# Antibody edits at the surface of a Bacteroidota cupin

The binder covers a patch of strands and loops on a cupin domain-containing protein from Bacteroidota, where aromatic and aliphatic side chains lie among lysines, histidines and small polar groups. All structures and binding outcomes here are computational predictions, and none comes from an assay.

Target sequence: MQIKIHDIEWKTGKVKGFLAKELLNLENGSLKLISAEPGNSYPMHTHPDKTEFAYVLEGHPQFKIGSSTYESSPGDCFIFPQKEHHAIINHTGGNCLMLIGAIKSV

The binder is an antibody Fv, made of heavy chain (HC) and light chain (LC) variable domains.

Starting design: VH: QVQLQQSGAEVKKPGESLKISCKGSGYDFTDYYNGWVRQMPGKGLEWMGIIDEWYDGERYSPSFQGQVTISADKSISTAYMQWSSLKASDTAMYYCARTDDWFDDFDDNDEFDESDIWGQGTMVTVSS VL: DIQMTQSPSTLSASVGDRVTITCRASQSVYYFVAWYQQKPGKAPKLLIYQAEDQDSGVPSRFSGSESGTEFTLTISSLQPDDFATYYCQQEFDEPYTFGQGTKLEIK

Structure prediction before any mutation:
Amino acid sequence: MQIKIHDIEWKTGKVKGFLAKELLNLENGSLKLISAEPGNSYPMHTHPDKTEFAYVLEGHPQFKIGSSTYESSPGDCFIFPQKEHHAIINHTGGNCLMLIGAIKSV
Amino acid sequence: QVQLQQSGAEVKKPGESLKISCKGSGYDFTDYYNGWVRQMPGKGLEWMGIIDEWYDGERYSPSFQGQVTISADKSISTAYMQWSSLKASDTAMYYCARTDDWFDDFDDNDEFDESDIWGQGTMVTVSS
Amino acid sequence: DIQMTQSPSTLSASVGDRVTITCRASQSVYYFVAWYQQKPGKAPKLLIYQAEDQDSGVPSRFSGSESGTEFTLTISSLQPDDFATYYCQQEFDEPYTFGQGTKLEIK
């Protein structure tokens, strides 16, 4: 099965400036392409039933994970362990693009 | 019509137990979280906590941790706040409010439903 | 906990006046601040979310702005219906703390 990213529309969500394309949605996991527009942030939150990871494709988003803050570059990977608080911040003037995957605790 | 309907006013004595309710209607209860806000007479608003009823994950402001129990019954779209032993200082108006579930993911289902739906409030009076 | 320091506590003004109410966060909350209006005996009503976005149906005379950790609610020309108590709230990280409130009274 091939998934062609250009056949998937960008969707807006609850957090302004964060757009998503759902690539995979399986019973035990998911994969999304996420675009964070300039000047937008995803607030601190946690996932009680899954571990997420972010792979940076473009831009320099900042990640808050627990009490730590990380700058990033394309090619960096971040893990948001189950129940760990995290935020994603684009304070830059350009778009940030990342893959966000999840593995559910089943 | 989207609304939150809270249980009626309560007059209690110190040491008594109490459970108040907040029933949601006109929307999918499990798509949102329920938050609770206290307002003591003549005072400001205080955020008490929130419940993620899907995961059974209630979280509290540190100021209220261990003082109340937040719960929900999603089969009847109802959130609850419960005291095991009321104090006179628990005299206040209690509001429930629908809170977005920022925790689920980058979903596109709900642009306008920030904390803009509130219950009418439940007045709790605790006096000898 | 993130503290929201709101000022002034009480503000007296006349119909037609321009008023401003400020909140200062004890740390960065980015743009995750909401403003509420509350009238006696009523639940709070959302006016502004994400620092500057008006909720649906809110009159255009209500506006929000931010500078660093300082947030401002402005009412450009007071109407009789605007005399109420106003609260800011940060929505960046739990607990989602409120400011102390500003009572806006008729002069």
């Amino acid at each position: 099965m091939q998934i062609k990213i250009h056949d998937i529309e960008w969707k807006t969500g609850k957090v302004k400036g964060f757009l998503a394309k759902e690539l995979l949605n399986l019973e035990n996991g998911s994969l999304k392409l996420i675009s964070a527009e300039p000047g937008n942030s995803y607030p601190m939150h946690t996932h009680p039933d899954k571990t997420e990871f972010a792979y940076v494709l473009e831009g320099h988003p900042q990640f808050k994970i627990g009490s730590s803050t990380y700058e990033s570059s394309p090619g960096d990977c971040f893990i948001f362990p189950q129940k760990e608080h995290h935020a994603i911040i684009n304070h830059t003037g350009g778009n940030c693009l990342m893959l966000i995957g999840a593995i559910k605790s089943v | 019509q989207v609304q939150l309907q809270q249980s009626g006013a309560e007059v209690k004595k110190p040491g008594e137990s109490l459970k108040i309710s907040c029933k949601g209607s006109g929307y999918d209860f499990t798509d949102y979280y329920n938050g609770w806000v206290r307002q003591m007479p003549g005072k400001g608003l205080e955020w008490m906590g929130i419940i993620d009823e899907w995961y059974d994950g209630e979280r509290y402001s540190p100021s209220f941790q261990g003082q109340v129990t937040i719960s929900a019954d999603k089969s009847i779209s109802t959130a609850y706040m419960q005291w095991s032993s009321l104090k006179a200082s628990d005299t206040a108006m209690y509001y429930c409010a629908r809170t977005d579930d920022w925790f689920d993911d980058f979903d596109d289902n709900d642009e306008f439903d920030e904390s803009d739906i509130w219950g009418q409030g439940t007045m709790v009076t605790v006096s000898s | 906990d993130i503290q929201m320091t709101q000022s002034p506590s009480t503000l007296s003004a006349s119909v037609g006046d321009r008023v401003t109410i400020t909140c200062r966060a004890s740390q960065s909350v980015y743009y995750f601040v909401a403003w509420y209006q509350q009238k006696p005996g009523k639940a709070p009503k959302l006016l502004i979310y994400q620092a500057e976005d008006q909720d649906s149906g809110v009159p255009s005379r209500f506006s929000g702005s931010e500078s660093g950790t300082e947030f401002t609610l402005t009412i450009s020309s007071l109407q009789p219906d605007d005399f109420a108590t106003y609260y800011c709230q940060q929505e960046f990280d739990e607990p989602y703390t409120f400011g102390q409130g500003t009572k806006l009274e008729i002069k």

Numbering runs sequentially along each chain and follows no antibody scheme. Binder residues are marked HC or LC, and unmarked residues are the target's. Each candidate is made from the baseline, the best design so far, and compared with it.

1. With proline in place of LC Asp53, the complex is predicted to form less readily. The aspartate, in CDR-L2, makes a salt bridge with Lys16. Proline removes the charge and restricts the backbone, and either could matter, but the candidate has no dependable bound structure to tell them apart.

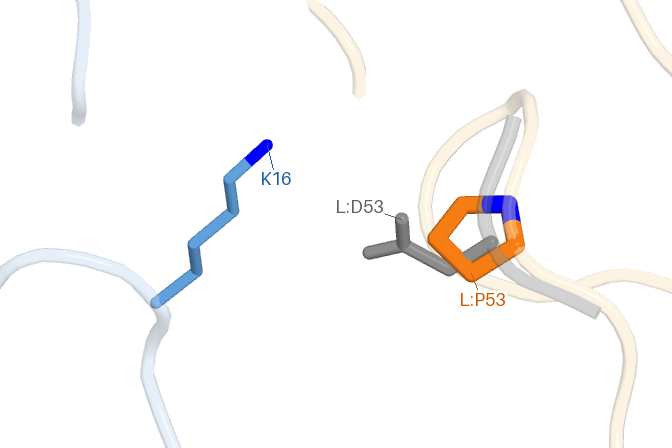
Proline (orange) in place of LC Asp53 (gray), with the target's Lys16 in blue. Each close-up shows one of several predicted models, with close polar atoms joined by dashes; the text counts only contacts that most of the models share.

2. Tryptophan in place of HC Asp101 hurts predicted binding. This CDR-H3 aspartate pairs with Lys14, and where the indole would settle is uncertain. A large neutral ring is probably a poor substitute for a carboxylate facing a lysine.

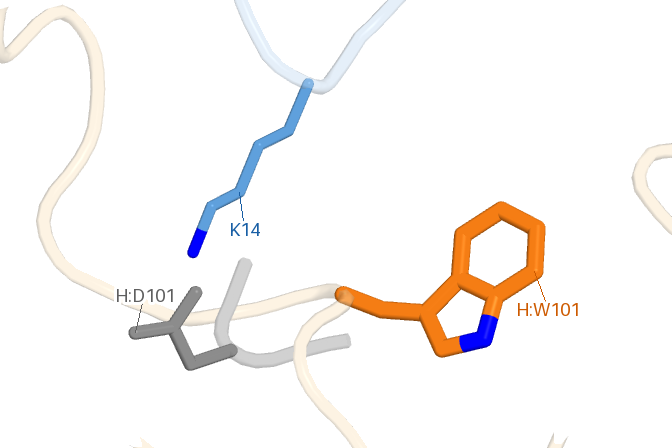
Tryptophan in place of HC Asp101, beside the target's Lys14.

3. The candidate with phenylalanine in place of LC Tyr30 is predicted to bind more weakly than the baseline. The CDR-L1 tyrosine lies against Ser41, Lys64, Ile89 and His91. Only its hydroxyl is removed, which suggests that this partly polar patch prefers a ring with a polar tip. However, no hydrogen bond is assigned to that group and the new pose is unresolved, so the contacts leave the cause open.

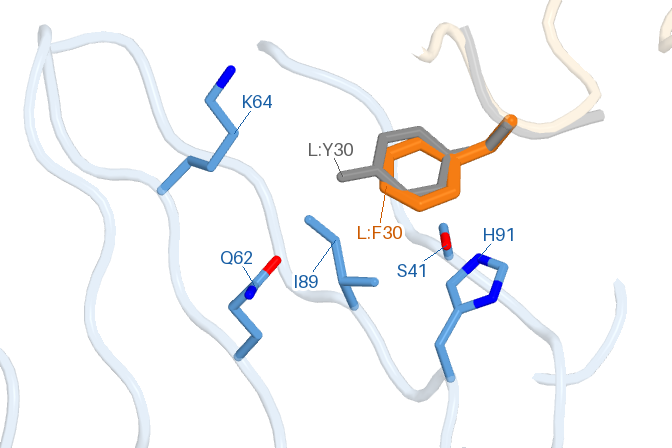
Phenylalanine in place of LC Tyr30, with the target's Ser41, Lys64, Ile89 and His91.

4. With methionine in place of HC Trp102, the modelled complex forms less readily. The CDR-H3 tryptophan rests on Val15 and Pro43 and has a backbone hydrogen bond to Tyr42. Methionine cannot be placed reliably. It is hydrophobic too, but its thin, flexible chain probably cannot stand in for the broad indole face.

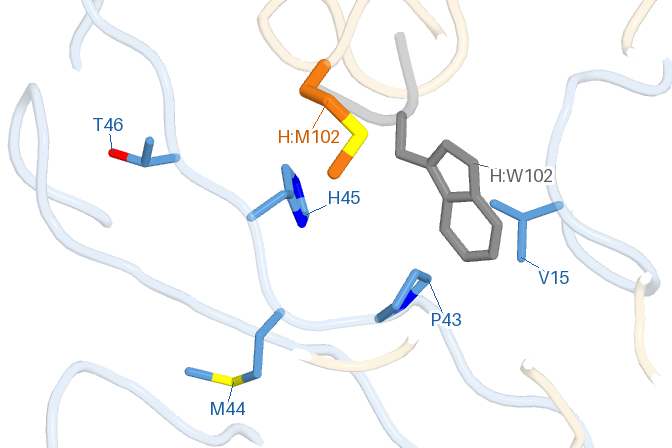
Methionine in place of HC Trp102, with the target's Val15, Pro43 and His45.

5. Leucine in place of LC Phe92 is computed to impair binding. From CDR-L3, the phenylalanine contacts Pro43, Met44, Lys64, Ala87 and Ile89, while its backbone hydrogen-bonds to that of Met44. No clear binding mode emerges with leucine, which may be too small to span this patch and support the backbone pairing.

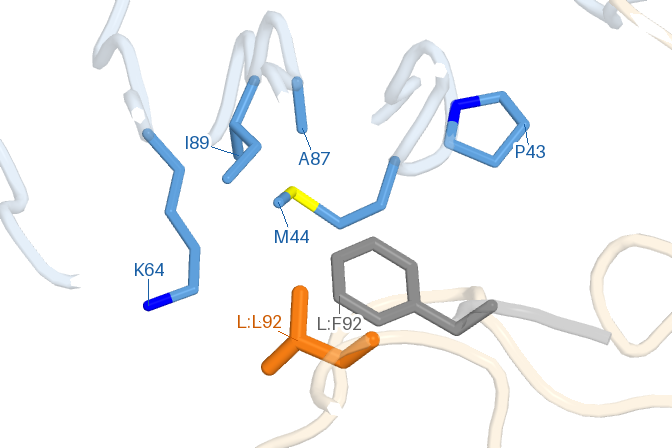
Leucine in place of LC Phe92, among the target's Pro43, Met44, Lys64, Ala87 and Ile89.

6. The candidate with threonine in place of HC Asp105 is expected to bind more weakly. The CDR-H3 aspartate forms a salt bridge with Lys32. Threonine both removes the charge and adds a branch next to the backbone, and without a trustworthy pose this candidate cannot separate the two effects.

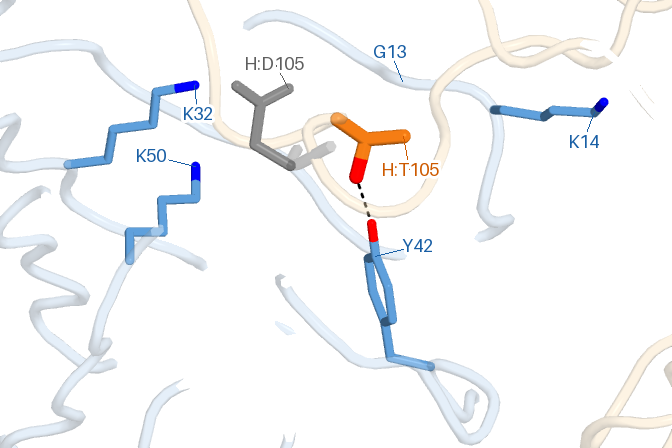
Threonine in place of HC Asp105, with the target's Lys14, Lys32, Tyr42 and Lys50.

7. With phenylalanine in place of HC Tyr55, the complex is predicted to assemble less readily. The CDR-H2 tyrosine sits against Pro48 and Asp49 in a target loop. The new ring's position is uncertain, but the missing hydroxyl plausibly matters beside an acidic residue that can accept a hydrogen bond.

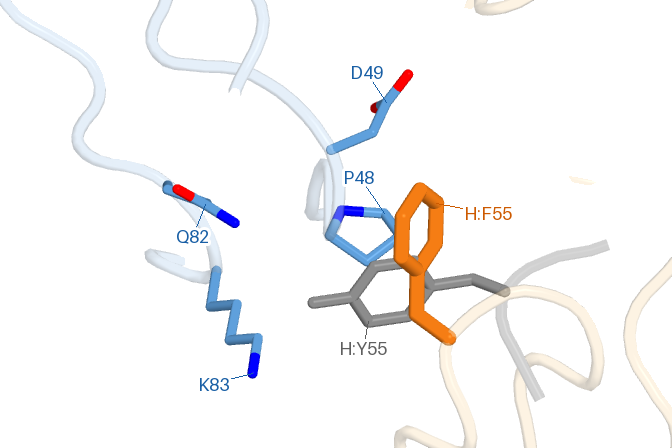
Phenylalanine in place of HC Tyr55, near the target's Pro48 and Asp49.

8. Serine in place of HC Phe106 weakens modelled binding. This CDR-H3 ring fits against Phe18, Ala20, Ile34 and Tyr42, a largely hydrophobic cluster on the target's strands. The candidate yields no convincing complex, probably because a small polar side chain leaves that cluster uncovered.

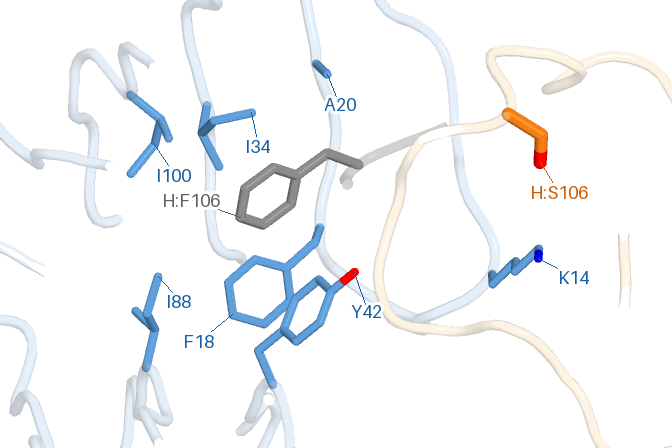
Serine in place of HC Phe106, overlaid on the earlier pose with the target's Phe18, Ala20, Ile34 and Tyr42.

9. The candidate with asparagine in place of LC Tyr30 is predicted to bind less well than the baseline. Asparagine offers polarity without a ring to lay across Ser41, Lys64, Ile89 and His91, and its own contacts cannot be established. Together with the phenylalanine result, this suggests that the site wants both the ring and the hydroxyl.

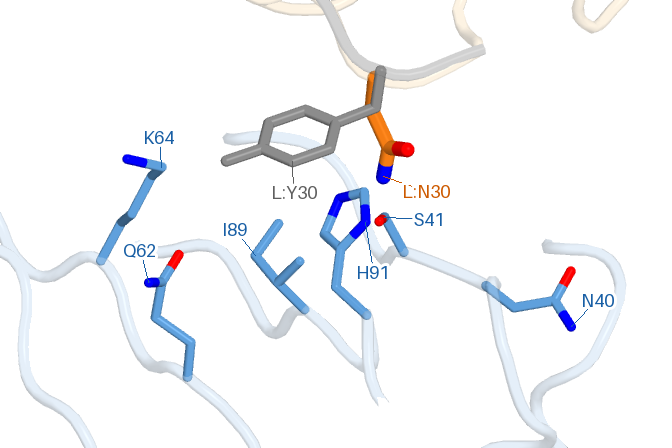
Asparagine in place of LC Tyr30, overlaid on the earlier pose with the target's Ser41, Lys64, Ile89 and His91.

10. With tyrosine in place of HC Asp110, the computed complex forms less readily. This CDR-H3 aspartate has no persistent contact with the target, and the candidate's pose is uncertain, so contacts do not explain the loss. Loop shape or longer-range attraction to the target's lysines may be involved.

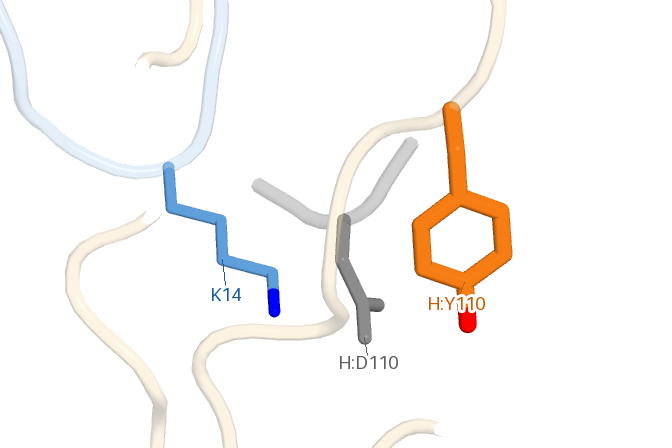
Tyrosine in place of HC Asp110, overlaid on the earlier pose with the target's Lys14.

11. Serine in place of HC Asp105 neither clearly helps nor hurts predicted binding, and it is not kept. Serine only grazes Gly13, Lys14, Val15 and Tyr42, while HC Asp107 takes over the salt bridge to Lys32. HC Phe103 also gains contact with His47, and HC Asp108 leaves Lys11. The charge at this position therefore seems dispensable when a neighbour can substitute. Threonine may fare worse because its branch hinders that rearrangement.

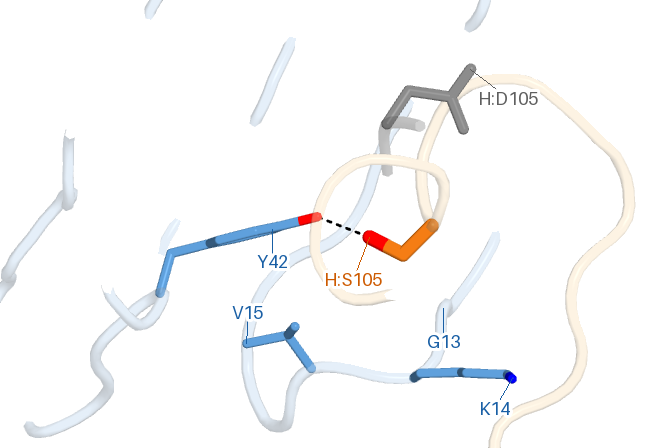
Serine in place of HC Asp105, with the earlier binder overlaid on the new pose beside the target's Gly13, Lys14, Val15 and Tyr42.

12. The candidate with isoleucine in place of HC Glu114 is expected to bind more weakly. The CDR-H3 glutamate merely brushes Lys14, and the isoleucine cannot be located with confidence, so direct contacts say little. Losing an acid near a lysine could contribute, as could disturbing the loop.

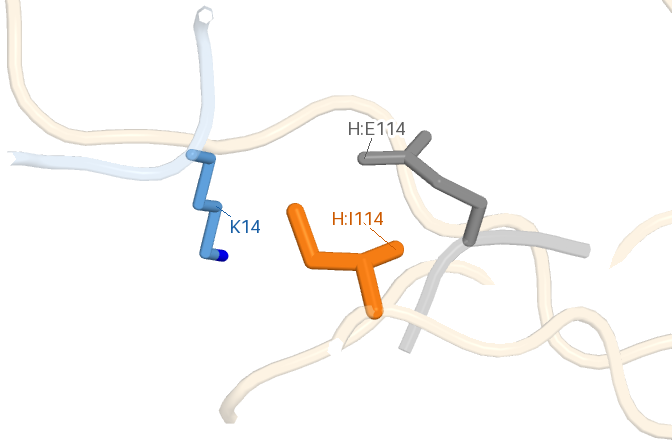
Isoleucine in place of HC Glu114, overlaid on the earlier pose with the target's Lys14.

13. With tryptophan in place of LC Phe32, the complex is predicted to form far more readily, and this candidate replaces the starting design as the baseline. The CDR-L1 phenylalanine lies on Ser41 and Pro43. Tryptophan keeps Pro43, reaches Val15 and hydrogen-bonds to both the backbone and the side chain of Ser41. The indole probably suits this spot because it brings a wider face and an NH donor to where nonpolar and polar surfaces meet. Elsewhere, HC Asp105 gains a hydrogen bond to His45, and HC Asp100 loses contact with Lys14.

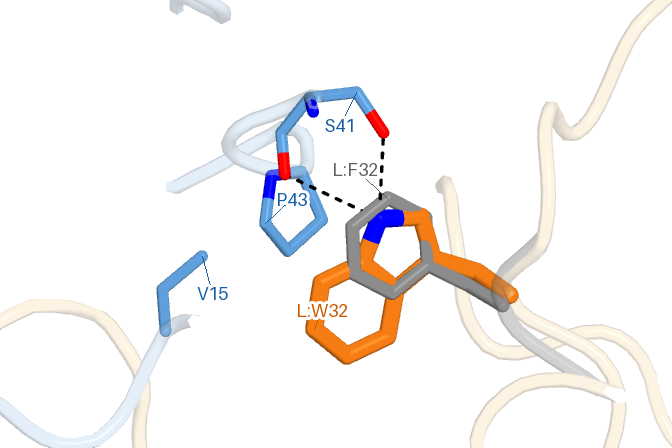
Tryptophan in place of LC Phe32, with the target's Val15, Ser41 and Pro43.

14. Tryptophan in place of HC Tyr55 hurts computed binding and is dropped. In this baseline the tyrosine rests on Pro48 and Asp49 and also hydrogen-bonds to Asp49. Tryptophan keeps the packing but loses that bond, and a new contact between LC Gln50 and Lys16 does not compensate. Both aromatic replacements lack the hydroxyl, which points to it as the useful feature.

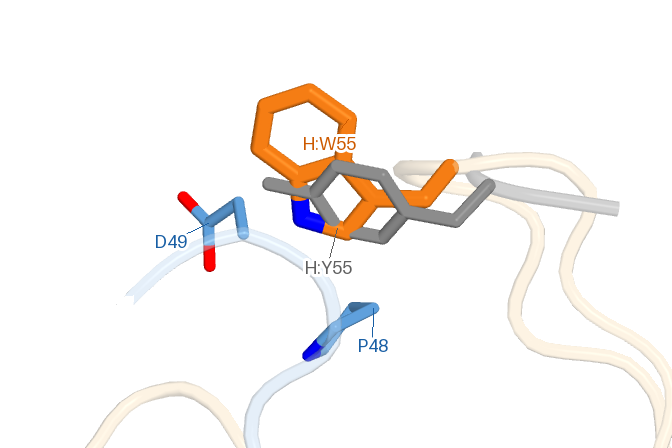
Tryptophan in place of HC Tyr55, beside the target's Pro48 and Asp49.

15. The candidate with tyrosine in place of HC Phe112 is expected to bind about as well as the baseline, which stays unchanged. This CDR-H3 ring goes from skimming Lys14 to lying against it, while HC Asp110 loses the contact it has with that lysine in this baseline. One contact appears simply to be traded for another.

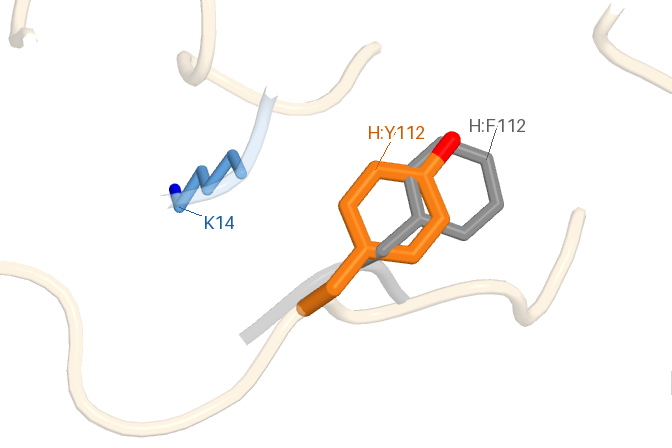
Tyrosine in place of HC Phe112, beside the target's Lys14.

16. With tyrosine in place of HC Gly57, the modelled complex forms more readily, and the edit is kept. The CDR-H2 glycine has no lasting contact with the target, whereas tyrosine reaches Thr46, Pro48 and Lys83. The gain probably comes from covering more loop surface next to HC Tyr55, where a proline ring and a lysine's methylene groups make good partners for an aromatic face.

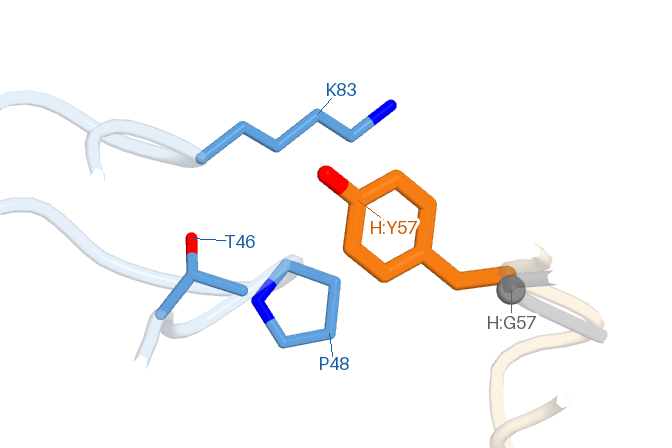
Tyrosine in place of HC Gly57, with the target's Thr46, Pro48 and Lys83.

The best design overall carries tryptophan in place of LC Phe32 and tyrosine in place of HC Gly57. It is predicted to bind far better than the starting design, and its interface is modelled with confidence.

Final design: VH: QVQLQQSGAEVKKPGESLKISCKGSGYDFTDYYNGWVRQMPGKGLEWMGIIDEWYDYERYSPSFQGQVTISADKSISTAYMQWSSLKASDTAMYYCARTDDWFDDFDDNDEFDESDIWGQGTMVTVSS VL: DIQMTQSPSTLSASVGDRVTITCRASQSVYYWVAWYQQKPGKAPKLLIYQAEDQDSGVPSRFSGSESGTEFTLTISSLQPDDFATYYCQQEFDEPYTFGQGTKLEIK

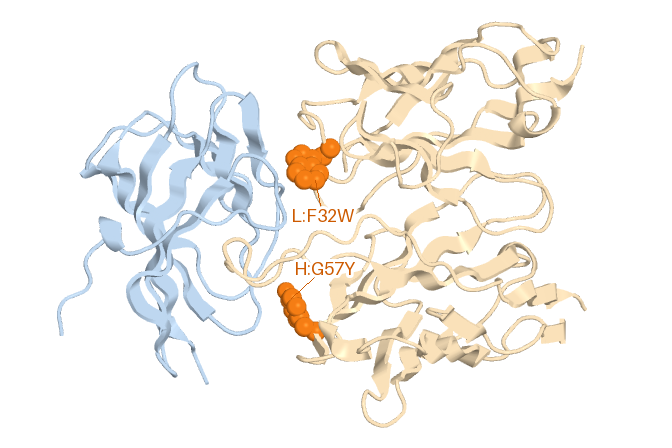
The whole final complex, with the target pale blue, the binder pale orange, and LC Trp32 and HC Tyr57 as orange spheres.

The predictions favor large aromatic side chains around the target's stretch from Ser41 to His45. LC Trp32 and HC Trp102 share Val15 and Pro43, LC Phe92 covers Pro43 and Met44, and HC Phe106 meets the hydrophobic cluster around Phe18 and Ile34. Where the surface is partly polar, they favor rings with a polar group: tryptophan at LC position 32, and tyrosine at LC position 30 and HC position 55. HC Tyr57 extends the footprint, although no other ring is tested there.

Around this core, the predictions favor acids facing lysines, notably HC Asp101 at Lys14 and LC Asp53 at Lys16. HC position 105 accepts aspartate or serine but does worse with threonine. The edits to avoid are those that shrink the core aromatics, remove the hydroxyl of LC Tyr30 or HC Tyr55, or put bulky neutral residues in place of CDR-H3 acids, even acids with little direct contact.